A minibinder against the ascorbate-specific PTS system EIIA component

The surface we are looking at is built mainly from loops and an adjoining helical stretch, with nonpolar side chains lying among histidines and other polar groups. It belongs to the ascorbate-specific PTS system EIIA component from Bacillaceae, and a helical minibinder of 94 residues covers it.

Here is the target: MNRKLLEEKGIILDVIAKDWQVAIRICGEILVKTGKVEASYVDAMISNIHELGPYILIAPGVAMPHARPEDGVIKEGISVVVLKEEVAFAPGREFKVLIGLAALNSESHIYILQKIAEVISEADTLERLKDATENDEILQLFNDKEEH

And here is the starting binder: SVEEKFEKIREKLSPEGKEYYDILLEAIIQSVKVKDYDLLESALEVFIKNKELRKFAGEFLDVLEEKYKNASERTREILKYMRKKYEYIFAEEQ

Here is the predicted structure of the unmutated complex.
């Protein structure tokens, strides 16, 4: 069964963010607008980075903002933000892509992680993500079995 | 040492592979430290799905299990889970 993790409203391209906190808030607010998380989840994403450090890079130039399901997940899904220009947590910790993760439970988390990893674990598919100019290009990367 | 074993793996990688490796190893180490088990699973999944890095995934997990032999039960369970889940890959690549 094909589970739809990403809808077109979940994608924003060519985003300008002045710093990492703005970038993450934009990414999290998409999850709010698409009904995936409560506003408290976005606050938790940001507070985790302040308290625990900026370890959420999981591929070259890719950050994965997340918090725990109990911080306010309503429905499983992801958001995707592609920035116009890189933003840094610190020197050497730059990102251009954010993938916001909302998982309901362990099973949901495992499924979502497998799909994200399929896209970002290879340089060529990662470059397609970074260079996308249309939301449909990104939808095709994340949605199962419908690539033609 | 554990650190020497991580470096021996790293030395075998292309420049692109090293970039992924450094990011993922840091994410793994920090995720265990702060108990962000979602990040730990995420970083391990990306490691195993990368075509270059997966060739060393068995060796890498061996070193992680050595490093974290006295870590929380949750950390050890996640490492076991990842080895078992991708056992067919490790057998093929060994």
């Amino acid at each position: 069964m094909n589970r739809k993790l990403l809808e077109e409203k979940g994608i924003i391209l060519d985003v300008i963010a002045k710093d990492w906190q703005v970038a993450i808030r934009i990414c999290g607010e998409i999850l709010v607008k698409t009904g995936k998380v409560e506003a408290s989840y976005v606050d938790a994403m940001i507070s985790n980075i302040h308290e625990l450090g900026p370890y959420i890079l999981i591929a070259p130039g890719v950050a994965m903002p997340h918090a725990r399901p109990e911080d306010g997940v309503i429905k499983e899904g992801i958001s995707v933000v592609v920035l116009k220009e890189e933003v840094a947590f610190a020197p050497g910790r730059e990102f251009k892509v954010l993938i916001g993760l909302a998982a309901l439970n362990s099973e949901s988390h495992i499924y979502i992680l497998q799909k994200i990893a399929e896209v970002i674990s290879e340089a060529d598919t990662l470059e397609r993500l970074k260079d996308a100019t249309e939301n449909d290009e990104i939808l095709q990367l994340f949605n199962d079995k419908e690539e033609h | 040492s554990v650190e020497e074993k991580f470096e021996k793996i790293r030395e075998k990688l292309s420049p692109e592979g090293k970039e992924y490796y450094d990011i993922l190893l840091e994410a793994i180490i920090q995720s265990v430290k702060v108990k962000d088990y979602d990040l730990l699973e995420s970083a391990l999944e990306v490691f195993i799905k990368n075509k270059e890095l997966r060739k060393f995934a068995g060796e890498f997990l061996d070193v992680l299990e050595e490093k974290y032999k006295n870590a929380s039960e949750r950390t050890r369970e996640i490492l076991k889970y990842m080895r078992k889940k991708y056992e067919y890959i490790f057998a093929e690549e060994q």

All structures and binding effects here are computed, not measured. We compare each mutant with the reference, meaning the best design so far, which to begin with is the starting binder.

We open with Y20T, which is predicted to weaken binding greatly. In the binder's second helix, Y20 rests against target A59, P60 and S121 and hydrogen bonds to the backbone of target I120. Threonine only grazes P60, and binder E16 loses its contact with target A123. The short side chain probably cannot span this part of the surface.

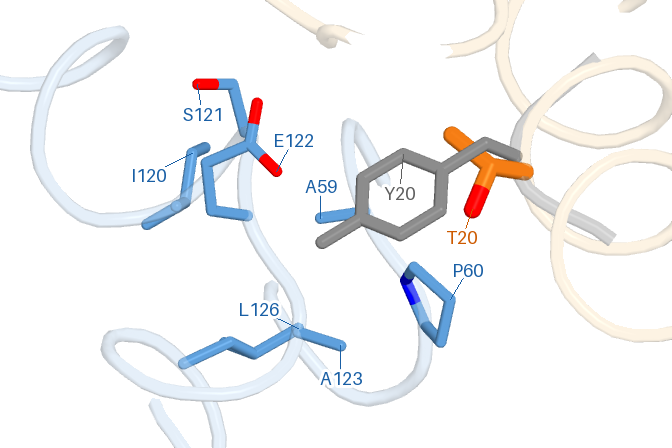
Y20T, with the old side chain in gray, the new one in orange, and target residues including A59, P60, I120 and S121 in blue. Each close-up shows one of several predicted models, with close polar atoms joined by dashes; a bond that most other predictions lack is treated as absent in the text.

With L24Y, the modelled interaction gets much weaker. Binder L24, a turn further along, lies against target I58, and with tyrosine there the binder has no reliable placement. A large ring with a polar tip may fit this nonpolar spot badly.

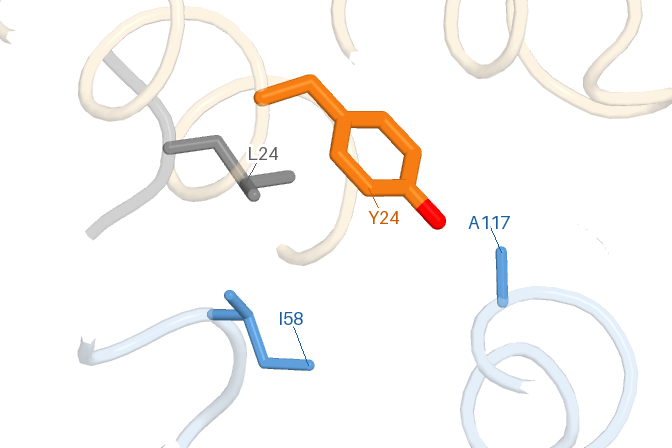
L24Y beside target I58 and A117.

L39I is predicted to strengthen binding. In the binder's third helix, leucine meets target H66, whereas isoleucine also reaches Y55, I56 and I58. Nearby, binder V34 and D36 gain contact with target Y55, with D36 forming a hydrogen bond, although binder K49 loses its backbone hydrogen bond to target S121. Branching closer to the backbone seems to suit this target loop. We carry L39I forward in the reference.

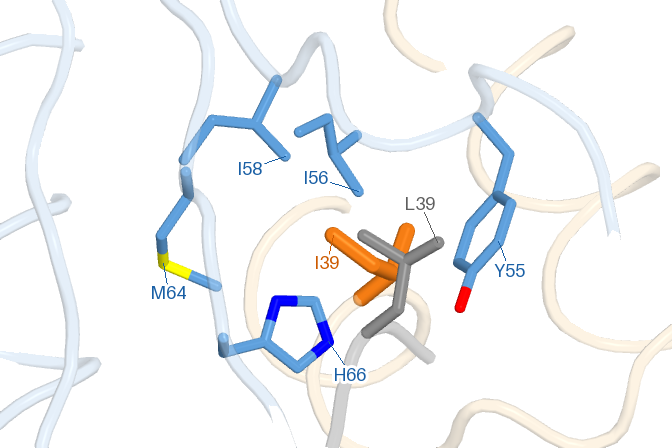
L39I with target Y55, I56, I58 and H66.

E19F/D38G is a far poorer predicted binder. In the reference, binder E19 leans on target P60, while binder D38 contacts target H66 and hydrogen bonds to H109. The mutant's position on the target is uncertain. Glycine removes the hydrogen-bonding side chain and may loosen the third helix, but we cannot separate its effect from the phenylalanine's.

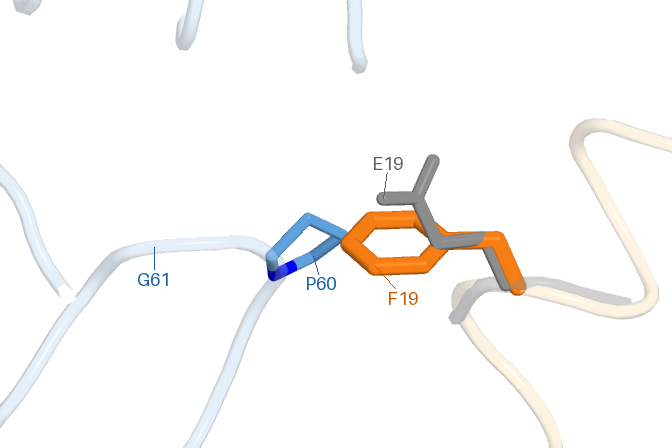
E19F laid onto the earlier design's pose, near target P60 and G61.

V46R/Y86H is predicted to be very harmful. Binder V46 normally nestles against target A117, I120 and S121, while binder Y86, in the fifth helix, only brushes target Q114. No dependable complex emerges. A long, charged arginine in a compact, largely nonpolar site is the likelier cause, though the pair does not prove it.

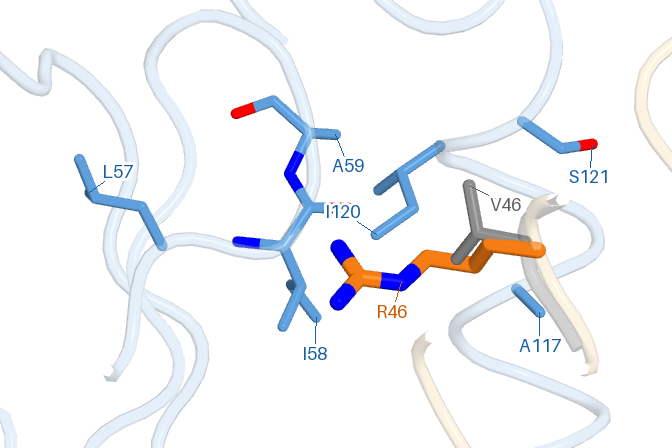
V46R superimposed on the earlier pose, with target residues including A117, I120 and S121.

For L24F/R54Y, predicted binding weakens sharply. Binder R54, in the fourth helix, has no lasting contact with the target, and the mutant cannot be placed with confidence. Suspicion falls on putting another ring where leucine meets target I58, but R54Y could contribute too.

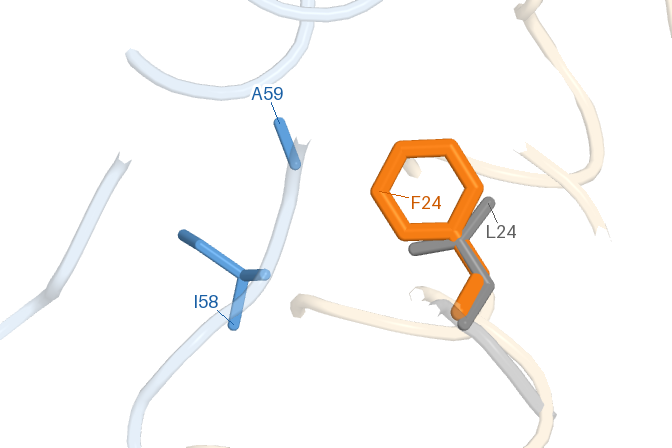
L24F laid onto the earlier pose, beside target I58 and A59.

I39Y makes the modelled interaction weaker. Tyrosine keeps the contacts with target Y55, I58 and H66, adds M64, and hydrogen bonds to the backbone of I56. Meanwhile binder D38 loses its hold on target H66 and its hydrogen bond to H109, and other contacts shift along the third helix. The ring may make its own contacts at its neighbors' expense, and we keep isoleucine.

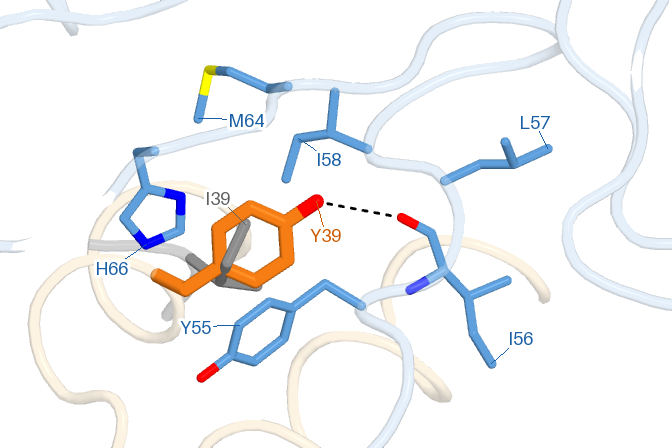
I39Y among target Y55, I56, I58, M64 and H66.

Y20W leaves predicted binding about the same. Tryptophan gives up the hydrogen bond to target I120 but covers more surface, extending to target E122 and L126. Elsewhere, binder K85 gains a hydrogen bond to target Q114, binder E16 leaves target A123, and binder E26 loses its salt bridge with target R93. Broad aromatic contact may offset the losses. The reference retains tyrosine.

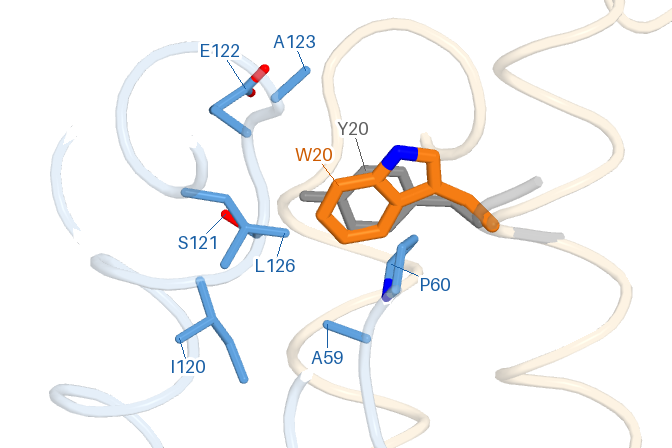
Y20W with target residues including P60, I120, E122 and L126.

V34F is predicted to weaken binding substantially. At the end of the binder's second helix, valine sits against target L52 and Y55. Phenylalanine merely skims Y55 and L57, and the binder docks differently, which suggests that the original arrangement has no room for the ring.

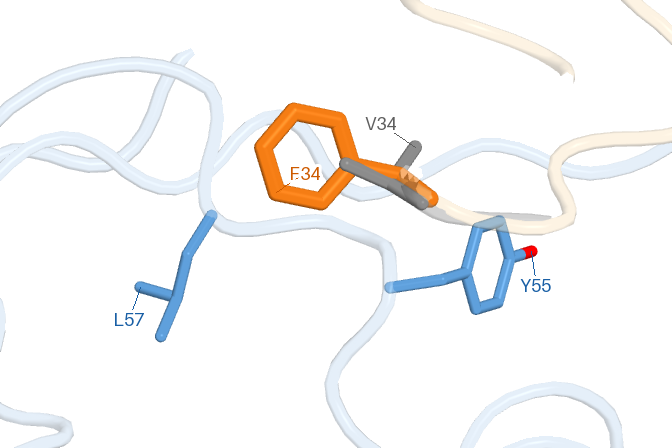
V34F near target Y55 and L57, with the old binder laid onto the new pose.

With Y20I/V34E, we get a much poorer predicted binder. It finds no convincing position on the target. One edit removes the ring lying on target A59 and P60, and the other puts a charge where valine meets target L52 and Y55. Either could be responsible.

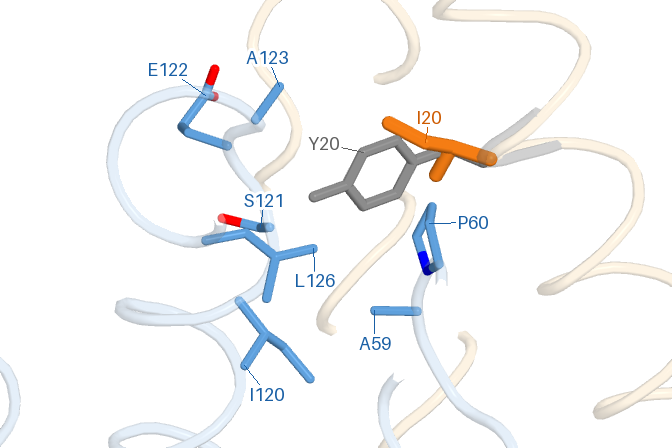
Y20I superimposed on the earlier pose, near target A59, P60, I120 and S121.

The modelled interaction gets far weaker with L24I/N50E. In the reference, binder L24 touches target I58, and the binder's loop residue N50 hydrogen bonds to the backbone of target S121. Isoleucine changes the shape of the first side chain, and glutamate lacks asparagine's hydrogen-bond donor. Without a trustworthy structure, we cannot say which matters more.

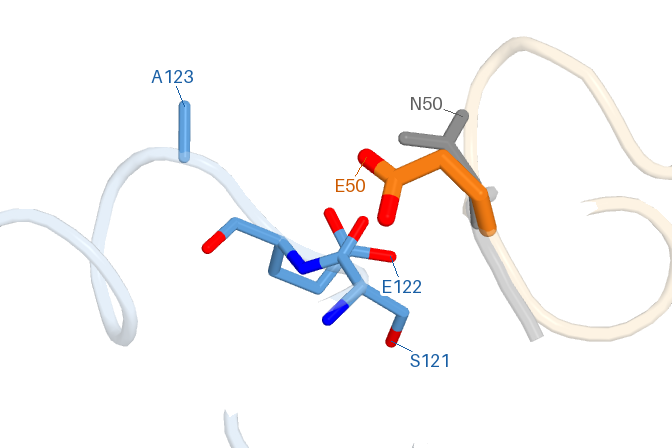
N50E laid onto the earlier pose, beside target S121, E122 and A123.

E45L/Y86F is predicted to be helpful. Binder E45, in the third helix, makes only glancing contact with target Q114 and A117, whereas leucine settles against L113 and Q114. Binder F86 has no persistent target contact, but along its helix Y81 now meets target I110 and K85 hydrogen bonds to target Q114. A nonpolar partner for target L113 is a plausible explanation, though neither edit is tested alone. Both join L39I in the reference.

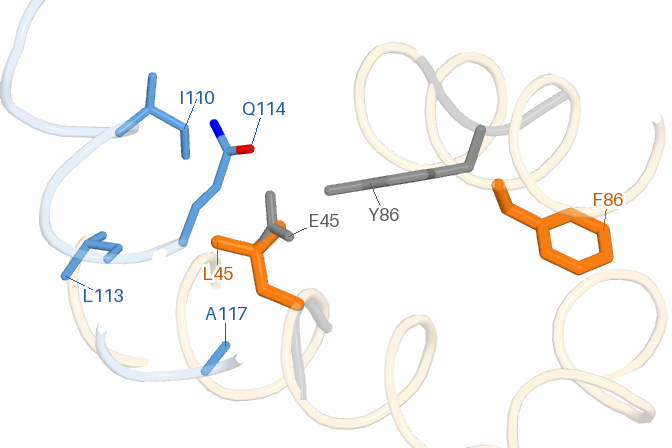
E45L/Y86F with target I110, L113, Q114 and A117.

D38T is predicted to be harmless, with no clear gain. Aspartate contacts target H66 and L101 and hydrogen bonds to H109, while threonine lies against H66 and L113. That hydrogen bond therefore looks replaceable, at least in this design. The reference keeps aspartate.

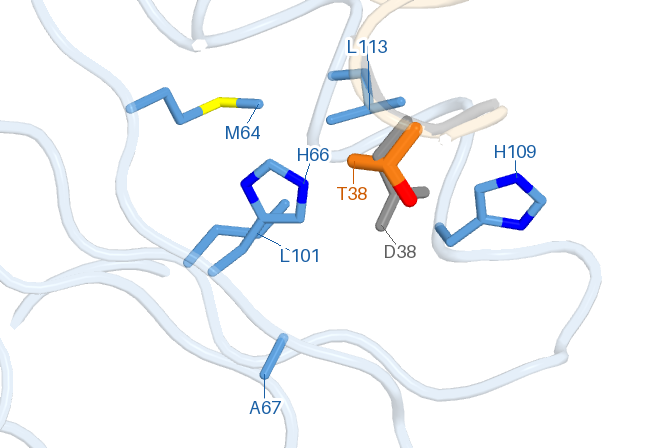
D38T among target H66, L101, H109 and L113.

With Y81H, the modelled interaction hardly changes. Histidine gives up tyrosine's contact with target I110, and binder K85 sits less closely against target Q114. These fifth-helix contacts apparently contribute little, and the edit is not carried forward.

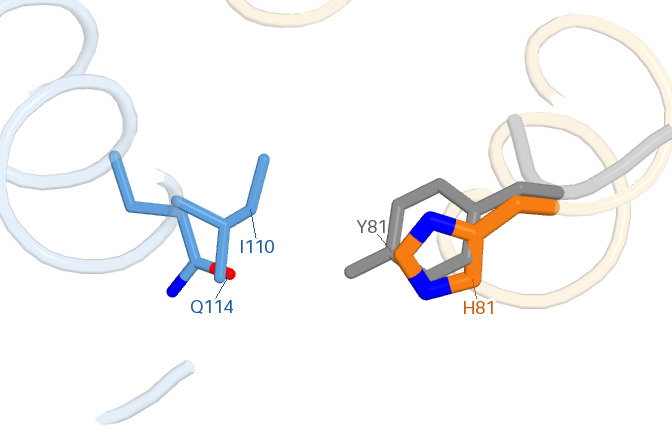
Y81H near target I110 and Q114.

Y20L/V34W is predicted to weaken binding severely. Leucine only brushes the target patch around A59 and P60 and cannot make tyrosine's hydrogen bond. Tryptophan keeps target L52 but loses Y55. Binder L24, I39 and S42 all come away from target I58, so the pair seems to disturb the middle of the interface as well.

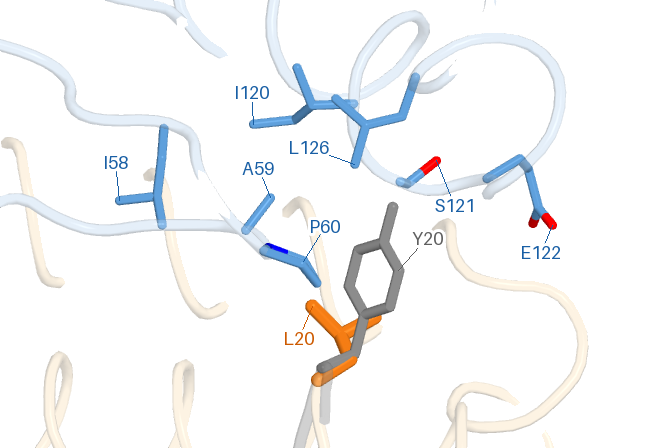
Y20L with target residues including I58, A59, P60 and S121.

R74K makes essentially no difference to predicted binding. This fifth-helix position stays positively charged, and neither side chain makes sustained contact with the target. The reference stands.

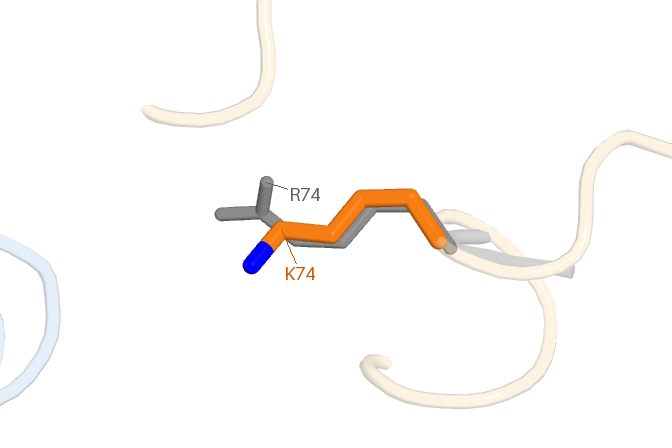
R74K, with no target residue close enough to be drawn.

The best design overall is thus L39I/E45L/Y86F, a far better predicted binder than the start.

Its sequence is: SVEEKFEKIREKLSPEGKEYYDILLEAIIQSVKVKDYDILESALLVFIKNKELRKFAGEFLDVLEEKYKNASERTREILKYMRKKFEYIFAEEQ

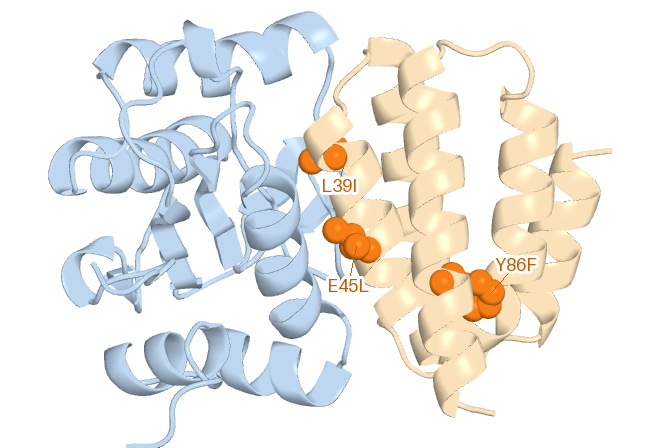
The whole final complex, with the target in pale blue, the binder in pale orange and the side chains of L39I/E45L/Y86F as orange spheres.

So what does this target want? The predictions favor a large aromatic side chain at binder position 20, either tyrosine or tryptophan, over target A59, P60 and S121. Along the target stretch from L52 to I58, they favor closely fitted aliphatic side chains on the binder: leucine at 24, valine at 34 and isoleucine at 39. Facing the target helix, they favor keeping binder V46 and having leucine at 45, tested only together with phenylalanine at 86. Binder positions 38, 74 and 81 tolerate the mild edits tried singly.

The predictions argue against shrinking binder position 20 and against aromatic rings at 24, 34 or 39. More tentatively, because the evidence comes from paired edits, they also disfavor charges at binder positions 34, 46 and 50, and glycine at 38.